# Reading a nanobody interface with the protease Prp

The starting design is a nanobody (VHH) that rests all three of its binding loops, CDR1 to CDR3, on the ribosomal processing cysteine protease Prp from Entomospira. All structures and effects on binding described here are computed, and none has been tested by experiment.

Target sequence: MITVSITNHKGFIQQLTISGHSVYKSSNESLSVVCLAVSLLSRTTTRFLQKVDKIHDIHIDDGFLQWQVRTLEYDPVVKTSLDMLLLGLQDLVSEWPNELVIQTHEE

Starting nanobody: QVQLQESGGGLVQAGGSLRLSCAASGSLTGVIDEGWYRQAPGKQRELVAVIAKGNTGYADSVKGRFTISRDNAKNTVYLQMDSLRPEDTAVYYCNALTFTDNLREYWGQGTQVTVSS

This is the structural model for those sequences.
């Protein structure tokens, strides 16, 4: 199961963590379709936010992604980027609720 | 101000059945998923079952014994628990995750399920 955890501070996103693996596989692939989709969505979002210098402490490893937002206040670029990511992720949850879970935490 | 309220917990003998209900006190909008978690004493809370737009998922420990379902007219989520075992003893929590402008999680207060041998 892949876990997406969003940590907020005073209602603003502060940290994203994506961890785990999906075991769902279609056909003869060594990588699951859900893992591939989550990886593409999350890495694209991360690369954009890094390019526009909105995040720091970026940790990327097999089955793990984490970063923190630079500012402690509302940032519309970060909010919009995360909303686009969440739309894609919620579609994956709807199709494979046993492979992907989204969680949110305050502080 | 939506609140989730569980009901249907109690004491049952091994091999018995219970049906848990989770009623929302108001309308939830932007629902991503709804589900049941459980927490046994001294253990971490674990996912038991999840439902998202008619698709379901279960923890391996309950597959084939538990069934999650939703009654849209009553705005209620059910967990049918069959072939209960002593290791199913826990506090059961219902949960909903929503996304409109922001992500939000809703949790019930919990209901105790005790399975005696």
């Amino acid at each position: 199961m892949i876990t997406v955890s969003i940590t907020n501070h005073k209602g603003f996103i502060q940290q994203l963590t994506i961890s785990g693996h999906s075991v769902y596989k279609s056909s003869n692939e060594s990588l699951s379709v859900v893992c591939l989709a989550v990886s593409l969505l999350s890495r694209t979002t991360t690369r954009f936010l890094q390019k526009v210098d909105k995040i720091h402490d970026i940790h990327i490893d097999d089955g793990f992604l984490q970063w923190q937002v630079r500012t402690l206040e509302y940032d519309p670029v970060v909010k919009t980027s995360l909303d686009m990511l969440l739309l894609g992720l919620q579609d994956l949850v709807s199709e494979w609720p046993n492979e992907l879970v989204i969680q949110t935490h305050e502080e | 101000q939506v609140q989730l309220q569980e009901s249907g917990g109690g004491l049952v003998q091994a091999g018995g059945s219970l049906r848990l209900s989770c009623a929302a006190s108001g309308s939830l909008t932007g629902v991503i998923d709804e589900g049941w978690y459980r927490q046994a004493p001294g253990k971490q809370r674990e996912l038991v079952a999840v439902i998202a737009k008619g698709n379901t998922g279960y923890a391996d420990s309950v597959k084939g014994r538990f069934t999650i379902s939703r009654d849209n007219a009553k705005n209620t989520v059910y967990l049918q628990m069959d072939s209960l075992r002593p290791e199913d003893t826990a506090v059961y929590y219902c949960n909903a995750l929503t996304f409109t402008d922001n992500l939000r999680e809703y949790w019930g207060q919990g209901t105790q399920v005790t399975v005696s041998s």

Residues are numbered sequentially along each chain, without an antibody numbering scheme. In CDR1, Ile32 lies against target Gln90 and Val93, and Asp33 also meets Val93. In CDR2, Val50 and Asn55 touch target Pro97, while Asn55 and Tyr58 hydrogen-bond to target Ser94 and Asn98, respectively. CDR3 sets Phe99 against a target helix and Leu97 and Leu103 against target strands. Every replacement is made in the nanobody, and each design is compared with the baseline, the best design so far.

## CDR2 and the surface around target Pro97

What does G57Q do in CDR2? It is predicted to diminish binding sharply. Gly57 only grazes target Pro97 and Asn98, and with glutamine the nanobody has no reliable placement. The position may need glycine's small size or backbone freedom.

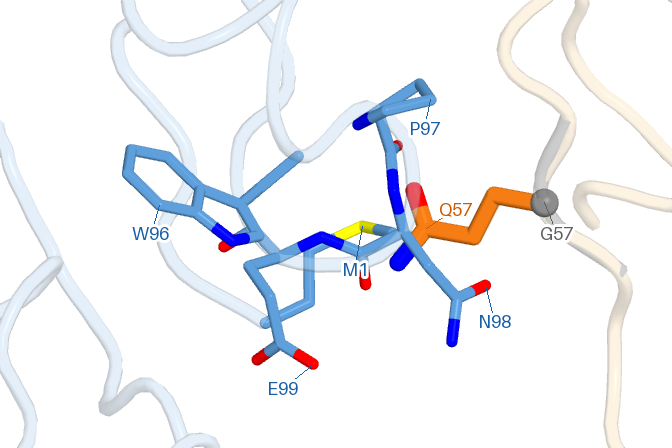
G57Q overlaid on the earlier pose, with the old residue in gray, the new in orange, and target Met1 and Trp96 to Glu99 in blue. The close-ups each come from a single predicted structure, whose polar contacts are dashed; a bond that most other predictions lack is treated as absent in the text.

How does its neighbor respond to Y58T? This replacement is predicted to boost binding, and it enters the baseline. Both residues hydrogen-bond to target Asn98 through their own backbone, so the contacts do not explain the gain.

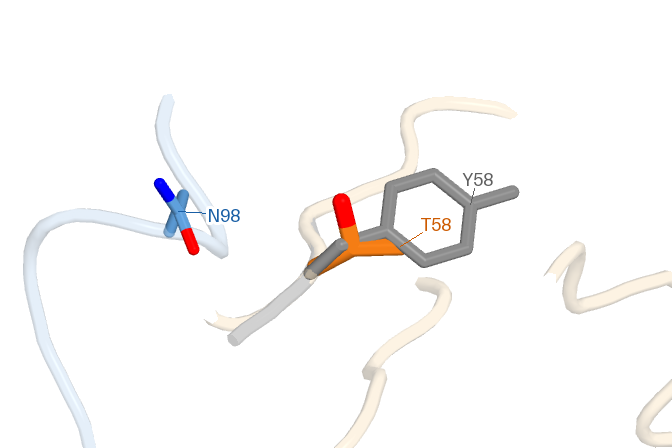
Y58T beside target Asn98.

What follows from A52T, also in CDR2? The design is predicted to diminish binding. Threonine keeps alanine's contact with target Val93 and adds a hydrogen bond to the backbone of target Ser94, while binder Asn55 and Glu105 gain bonds too. Fitting a larger residue here may cost more than those bonds return.

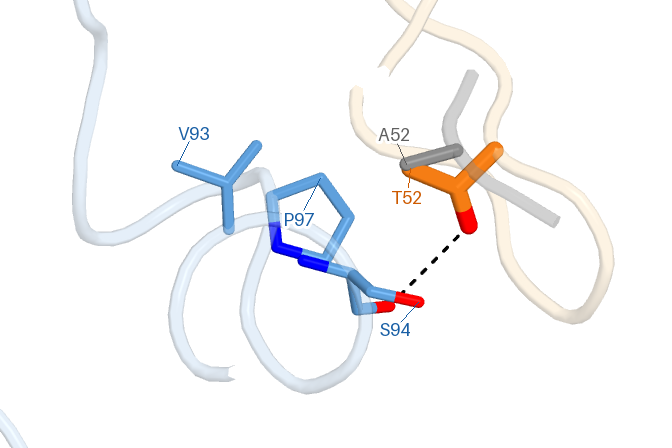
A52T with target Val93, Ser94 and Pro97.

## CDR3 and CDR2 across the site

What happens when T58Y+F99W+E105D alters both loops? Binding is predicted to diminish greatly. In the baseline, Phe99 lies across target Asp83, Leu86 and Leu87, and Glu105 bonds to the backbone of target Thr104. The new design has no dependable bound arrangement. Tryptophan could be too bulky or aspartate too short, but neither is tested alone.

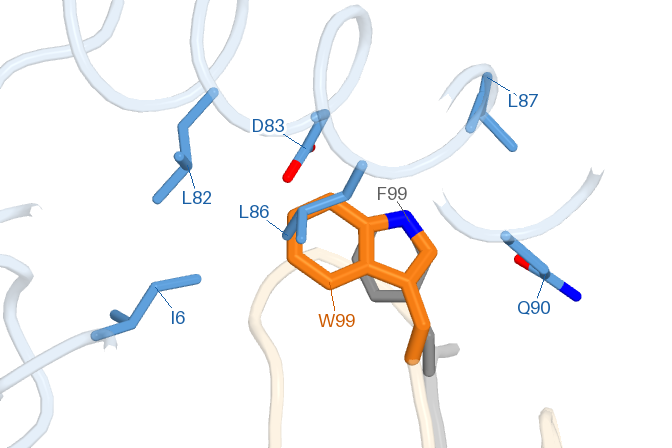
F99W overlaid on the earlier pose, near target Asp83, Leu86 and Leu87.

Does the switch of isomers in L97I matter to CDR3? Here it is predicted to diminish binding. Leucine rests against target Ile102, whereas isoleucine hardly reaches it, perhaps because it branches closer to the backbone.

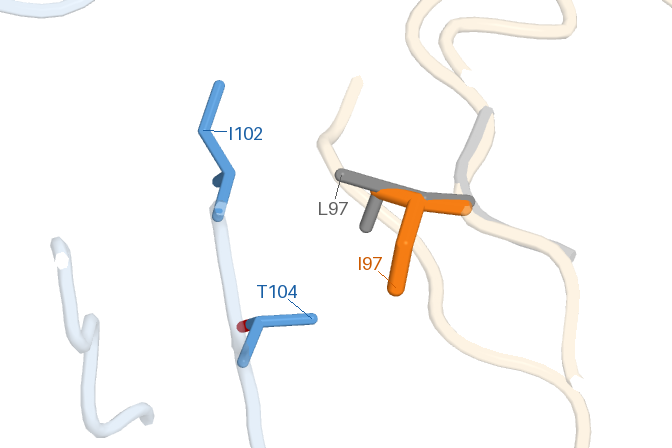
L97I with target Ile102 and Thr104.

How does V50L+N55L+D101S fare? A steep fall in binding is predicted, with no convincing complex. In the baseline, Val50 and Asn55 meet target Pro97, and the backbone of Asp101 bonds to target Lys79. Leucine's side chain cannot reproduce Asn55's bond to the backbone of target Ser94, though any of the three replacements could be responsible.

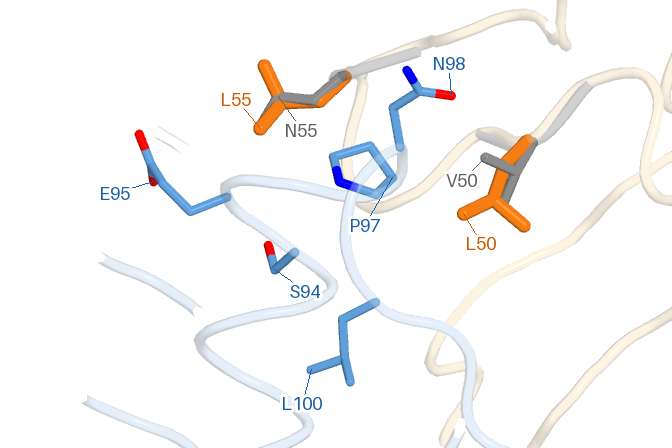
V50L+N55L overlaid on the earlier pose, near target Ser94, Pro97 and Asn98.

## The surface spanning target Val93 and Ile102

What is the effect of I32D in CDR1? It is predicted to diminish binding severely. Ile32 covers target Gln90 and Val93, and the aspartate design cannot be placed with confidence. A charge is probably costly against the nonpolar valine.

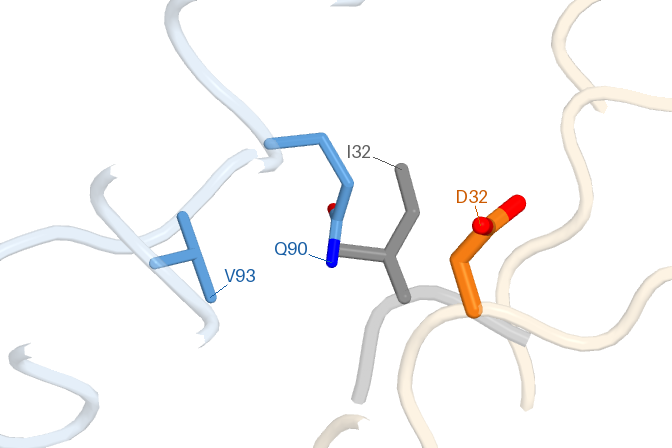
I32D with target Gln90 and Val93.

What comes of lengthening the next side chain with D33E? This is predicted to diminish binding markedly. Aspartate leans on target Val93, but glutamate yields no trustworthy pose. The extra methylene may carry the negative charge into a spot where it loses water and finds no partner.

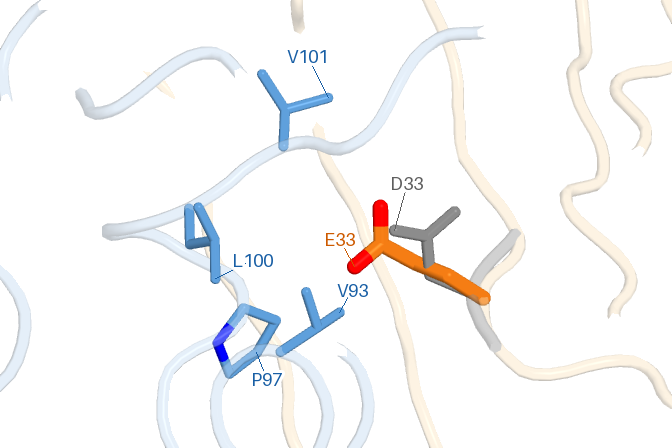
D33E overlaid on the earlier pose, with target Val93, Pro97, Leu100 and Val101.

How does CDR3 take L97V? Predicted binding diminishes. Valine is one carbon smaller than leucine and only skims target Ile102, suggesting that this baseline depends on leucine's reach.

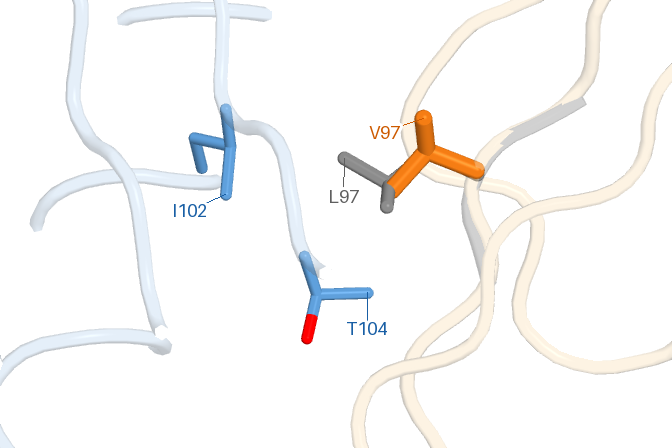
L97V with target Ile102 and Thr104.

What does D33N+G54E+T58Y do across CDR1 and CDR2? Predicted binding is essentially unchanged, and the baseline stays. Asn33 touches target Val93 as aspartate does, position 54 makes no lasting contact, and Tyr58 retains the backbone bond to target Asn98. Binder Ala52 shifts from target Val93 to Ser94. Opposing effects could be hidden in the combination.

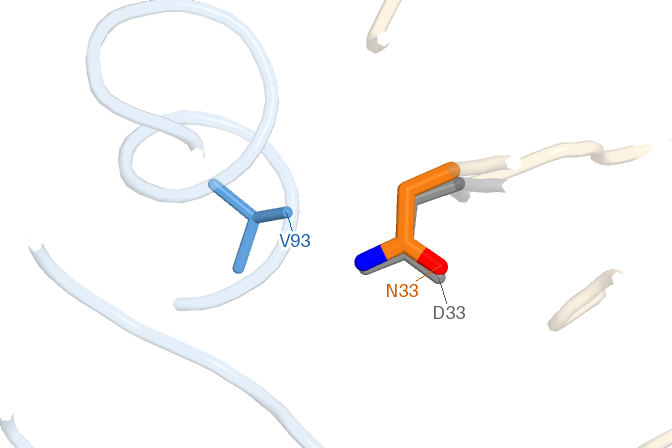
D33N beside target Val93.

And what of D33Q in CDR1? It is predicted to boost binding greatly, and it joins Y58T in the baseline. Where aspartate meets target Val93, glutamine lies against target Ile102 and hydrogen-bonds to its backbone. In the framework, Tyr37 gains a bond to target Gln103 and Leu47 meets target Val101, although binder Ile32 loses Val93.

Length and chemistry seem to matter together. Asparagine offers the amide with less reach, while glutamate has the reach but is charged and cannot normally donate a hydrogen bond.

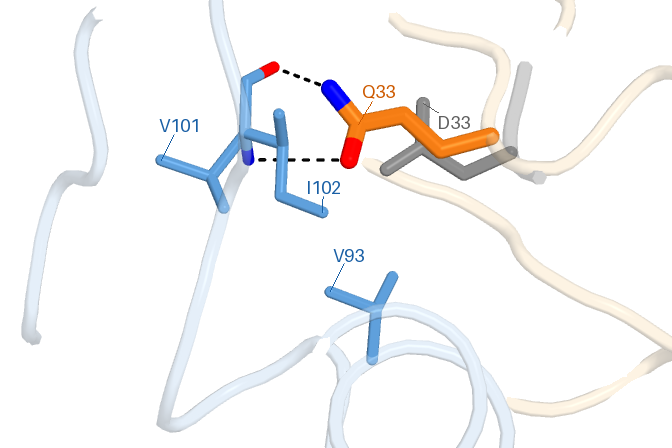
D33Q with target Val93, Val101 and Ile102.

## CDR3 along the target's helix and strands

What does F99P+D101N+E105Y mean for CDR3? The set is predicted to diminish binding heavily, and no credible pose emerges. The original residues contact the helix around target Leu86, target Lys79 and target Thr104, respectively. Proline removes an aromatic surface and constrains the backbone, a plausible cause that cannot be separated from the other replacements.

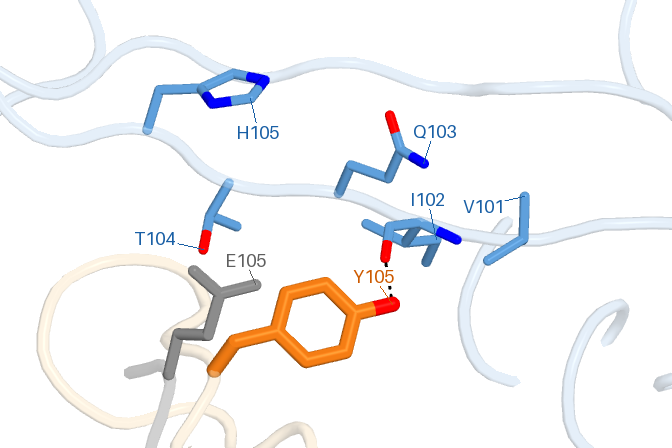
E105Y beside target residues Val101 to His105.

How does L97I behave with Gln33 present? This time, predicted binding holds about level, and Leu97 stays. Isoleucine again gives up close contact with target Ile102, but binder Gln33 adds contacts with target Val93 and Val101. Because Gln33 also engages Ile102, the interface may now rely less on position 97.

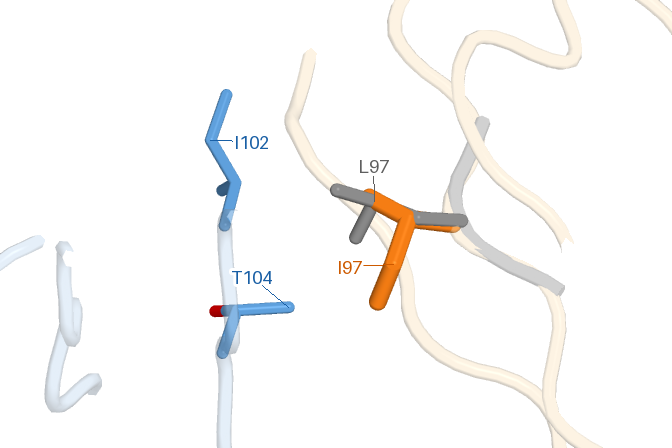
L97I near target Ile102 and Thr104.

Where does A52F+F99Y+R104K lead? It is predicted to diminish binding drastically, leaving the nanobody's position uncertain. Ala52 sits against target Val93, where a ring may not fit, and tyrosine adds a hydroxyl to the ring facing target Leu86 and Leu87. Binder Arg104 only brushes target Thr104. The share of each replacement is unknown.

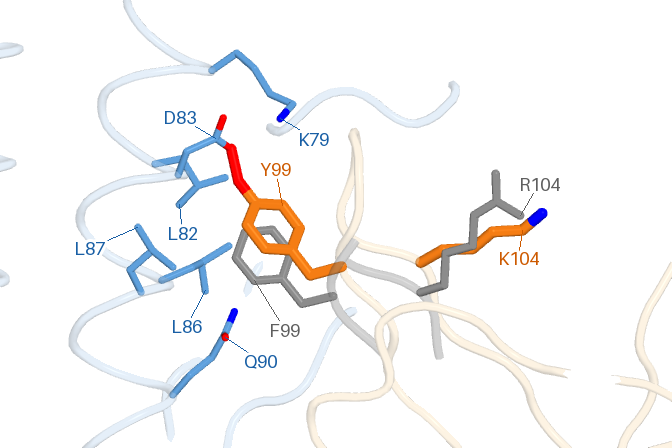
F99Y+R104K with target residues including Lys79, Asp83, Leu86 and Leu87.

What results from T58Y+L97I+T100G? Little change in binding is predicted, so the baseline stands. Position 58 loses its bond to target Asn98, Ile97 grazes target Ile102 and Thr104, and position 100 has no persistent contact either way. Binder Gln33 again picks up target Val93 and Val101, possibly offsetting the losses.

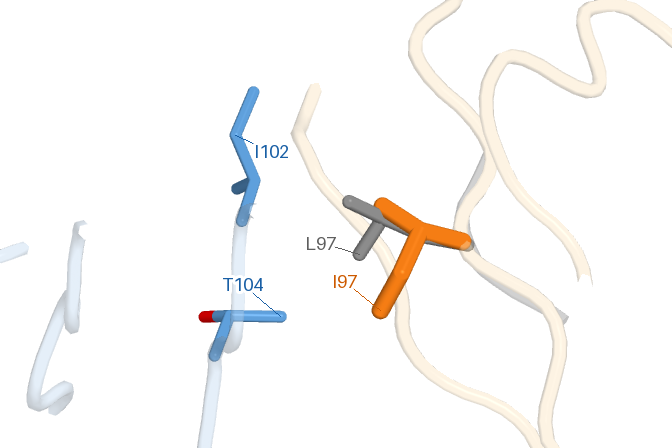
L97I alongside target Ile102 and Thr104.

Does the longer acid in D101E make a difference? The prediction is for much the same binding, and the design is set aside. Either residue bonds to target Lys79 through its own backbone, which probably makes side-chain length unimportant.

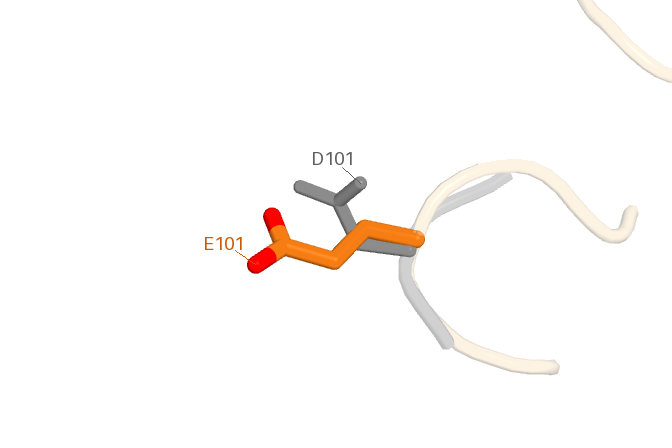
D101E, with no target residue near enough to be drawn.

## The CDR2 and CDR3 flanks

What does G57Q do on the present baseline? Once more it is predicted to diminish binding sharply. Glycine's faint contact with target Pro97 and Asn98 gives way to an unreliable pose, consistent with a need for space or flexibility at this point in CDR2.

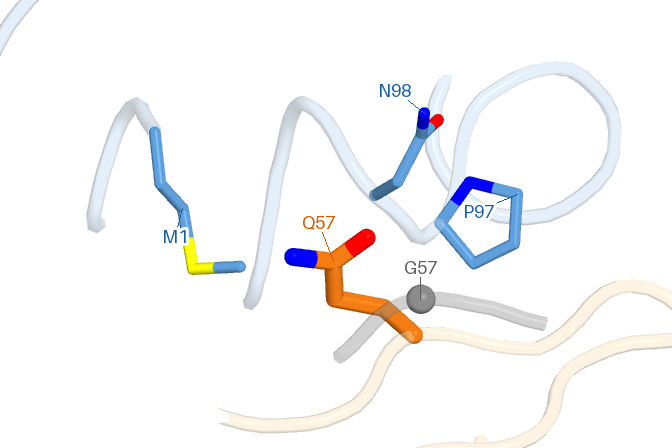
G57Q with target Met1, Pro97 and Asn98.

How does L103A in CDR3 turn out? Binding is predicted to diminish. Leucine nestles among target Ile6, Leu86 and Thr104, which alanine scarcely reaches. Binder Leu47 and Glu105 also lose contacts, although Gln33 gains some. A methyl group appears too small for this largely nonpolar patch.

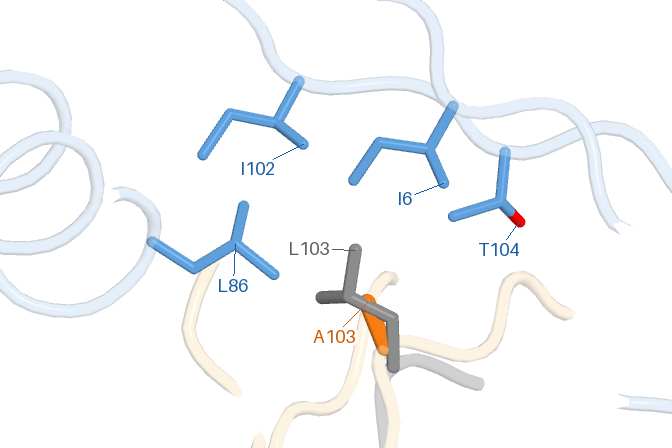
L103A with target Ile6, Leu86, Ile102 and Thr104.

What does K53S+D101E+E105S bring to the two loops? It is predicted to boost binding and becomes the baseline. Ser53 keeps lysine's contact with target Ser94 and adds a hydrogen bond to it, while Glu101 retains the backbone bond to target Lys79. Ser105 largely lets go of target Thr104, Thr58 loses its bond to target Asn98, and Gln33 gains target Val93 and Val101. Since D101E alone changes little, one or both serines probably contribute, but neither is isolated.

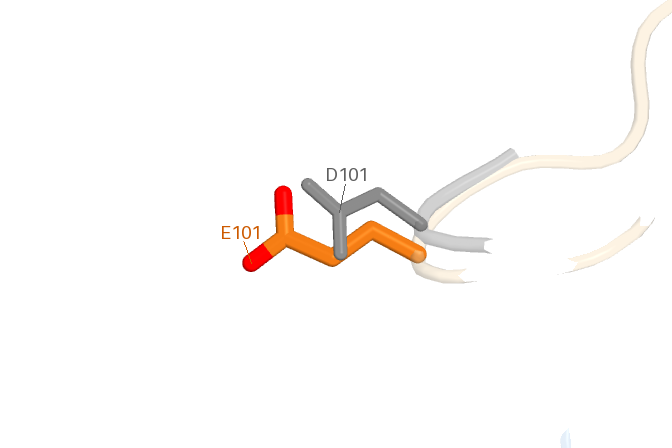
D101E in close-up, with no target residue within drawing range.

## The whole interface

The best design overall carries D33Q+K53S+Y58T+D101E+E105S. Together these replacements are predicted to boost binding greatly over the start, and the interface is modeled with confidence.

Final nanobody: QVQLQESGGGLVQAGGSLRLSCAASGSLTGVIQEGWYRQAPGKQRELVAVIASGNTGTADSVKGRFTISRDNAKNTVYLQMDSLRPEDTAVYYCNALTFTENLRSYWGQGTQVTVSS

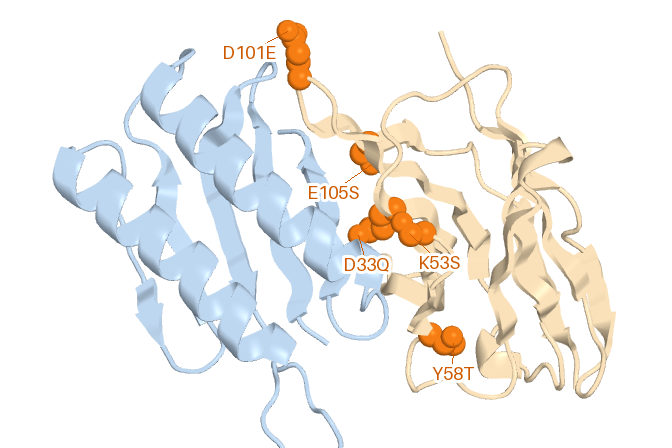
The final complex, with the target in pale blue, the binder in pale orange and side chains that differ from the start as orange spheres.

The predictions favor a long, neutral amide at binder position 33, where glutamine bonds to the backbone of target Ile102, with framework Tyr37 and Leu47 engaging the same strand. Around it they favor nonpolar side chains: Ile32 against target Gln90, Leu103 against target Ile6 and Leu86, and Leu97 against target Ile102, though isoleucine is tolerated at 97 once Gln33 is present. Phe99 covers the target helix, and every design replacing it fares poorly, always alongside other replacements.

Near target Val93 to Asn98, the favored CDR2 is compact, with Val50, Ala52, Gly57 and Thr58, plus polar Ser53 and Asn55 bonding to target Ser94. Support for positions 50, 53 and 55 comes only from combined replacements. In CDR3, position 101 accepts either acid.

The predictions argue against aspartate at 32, glutamate at 33, larger residues at 52 or 57, and shorter ones at 97 or 103.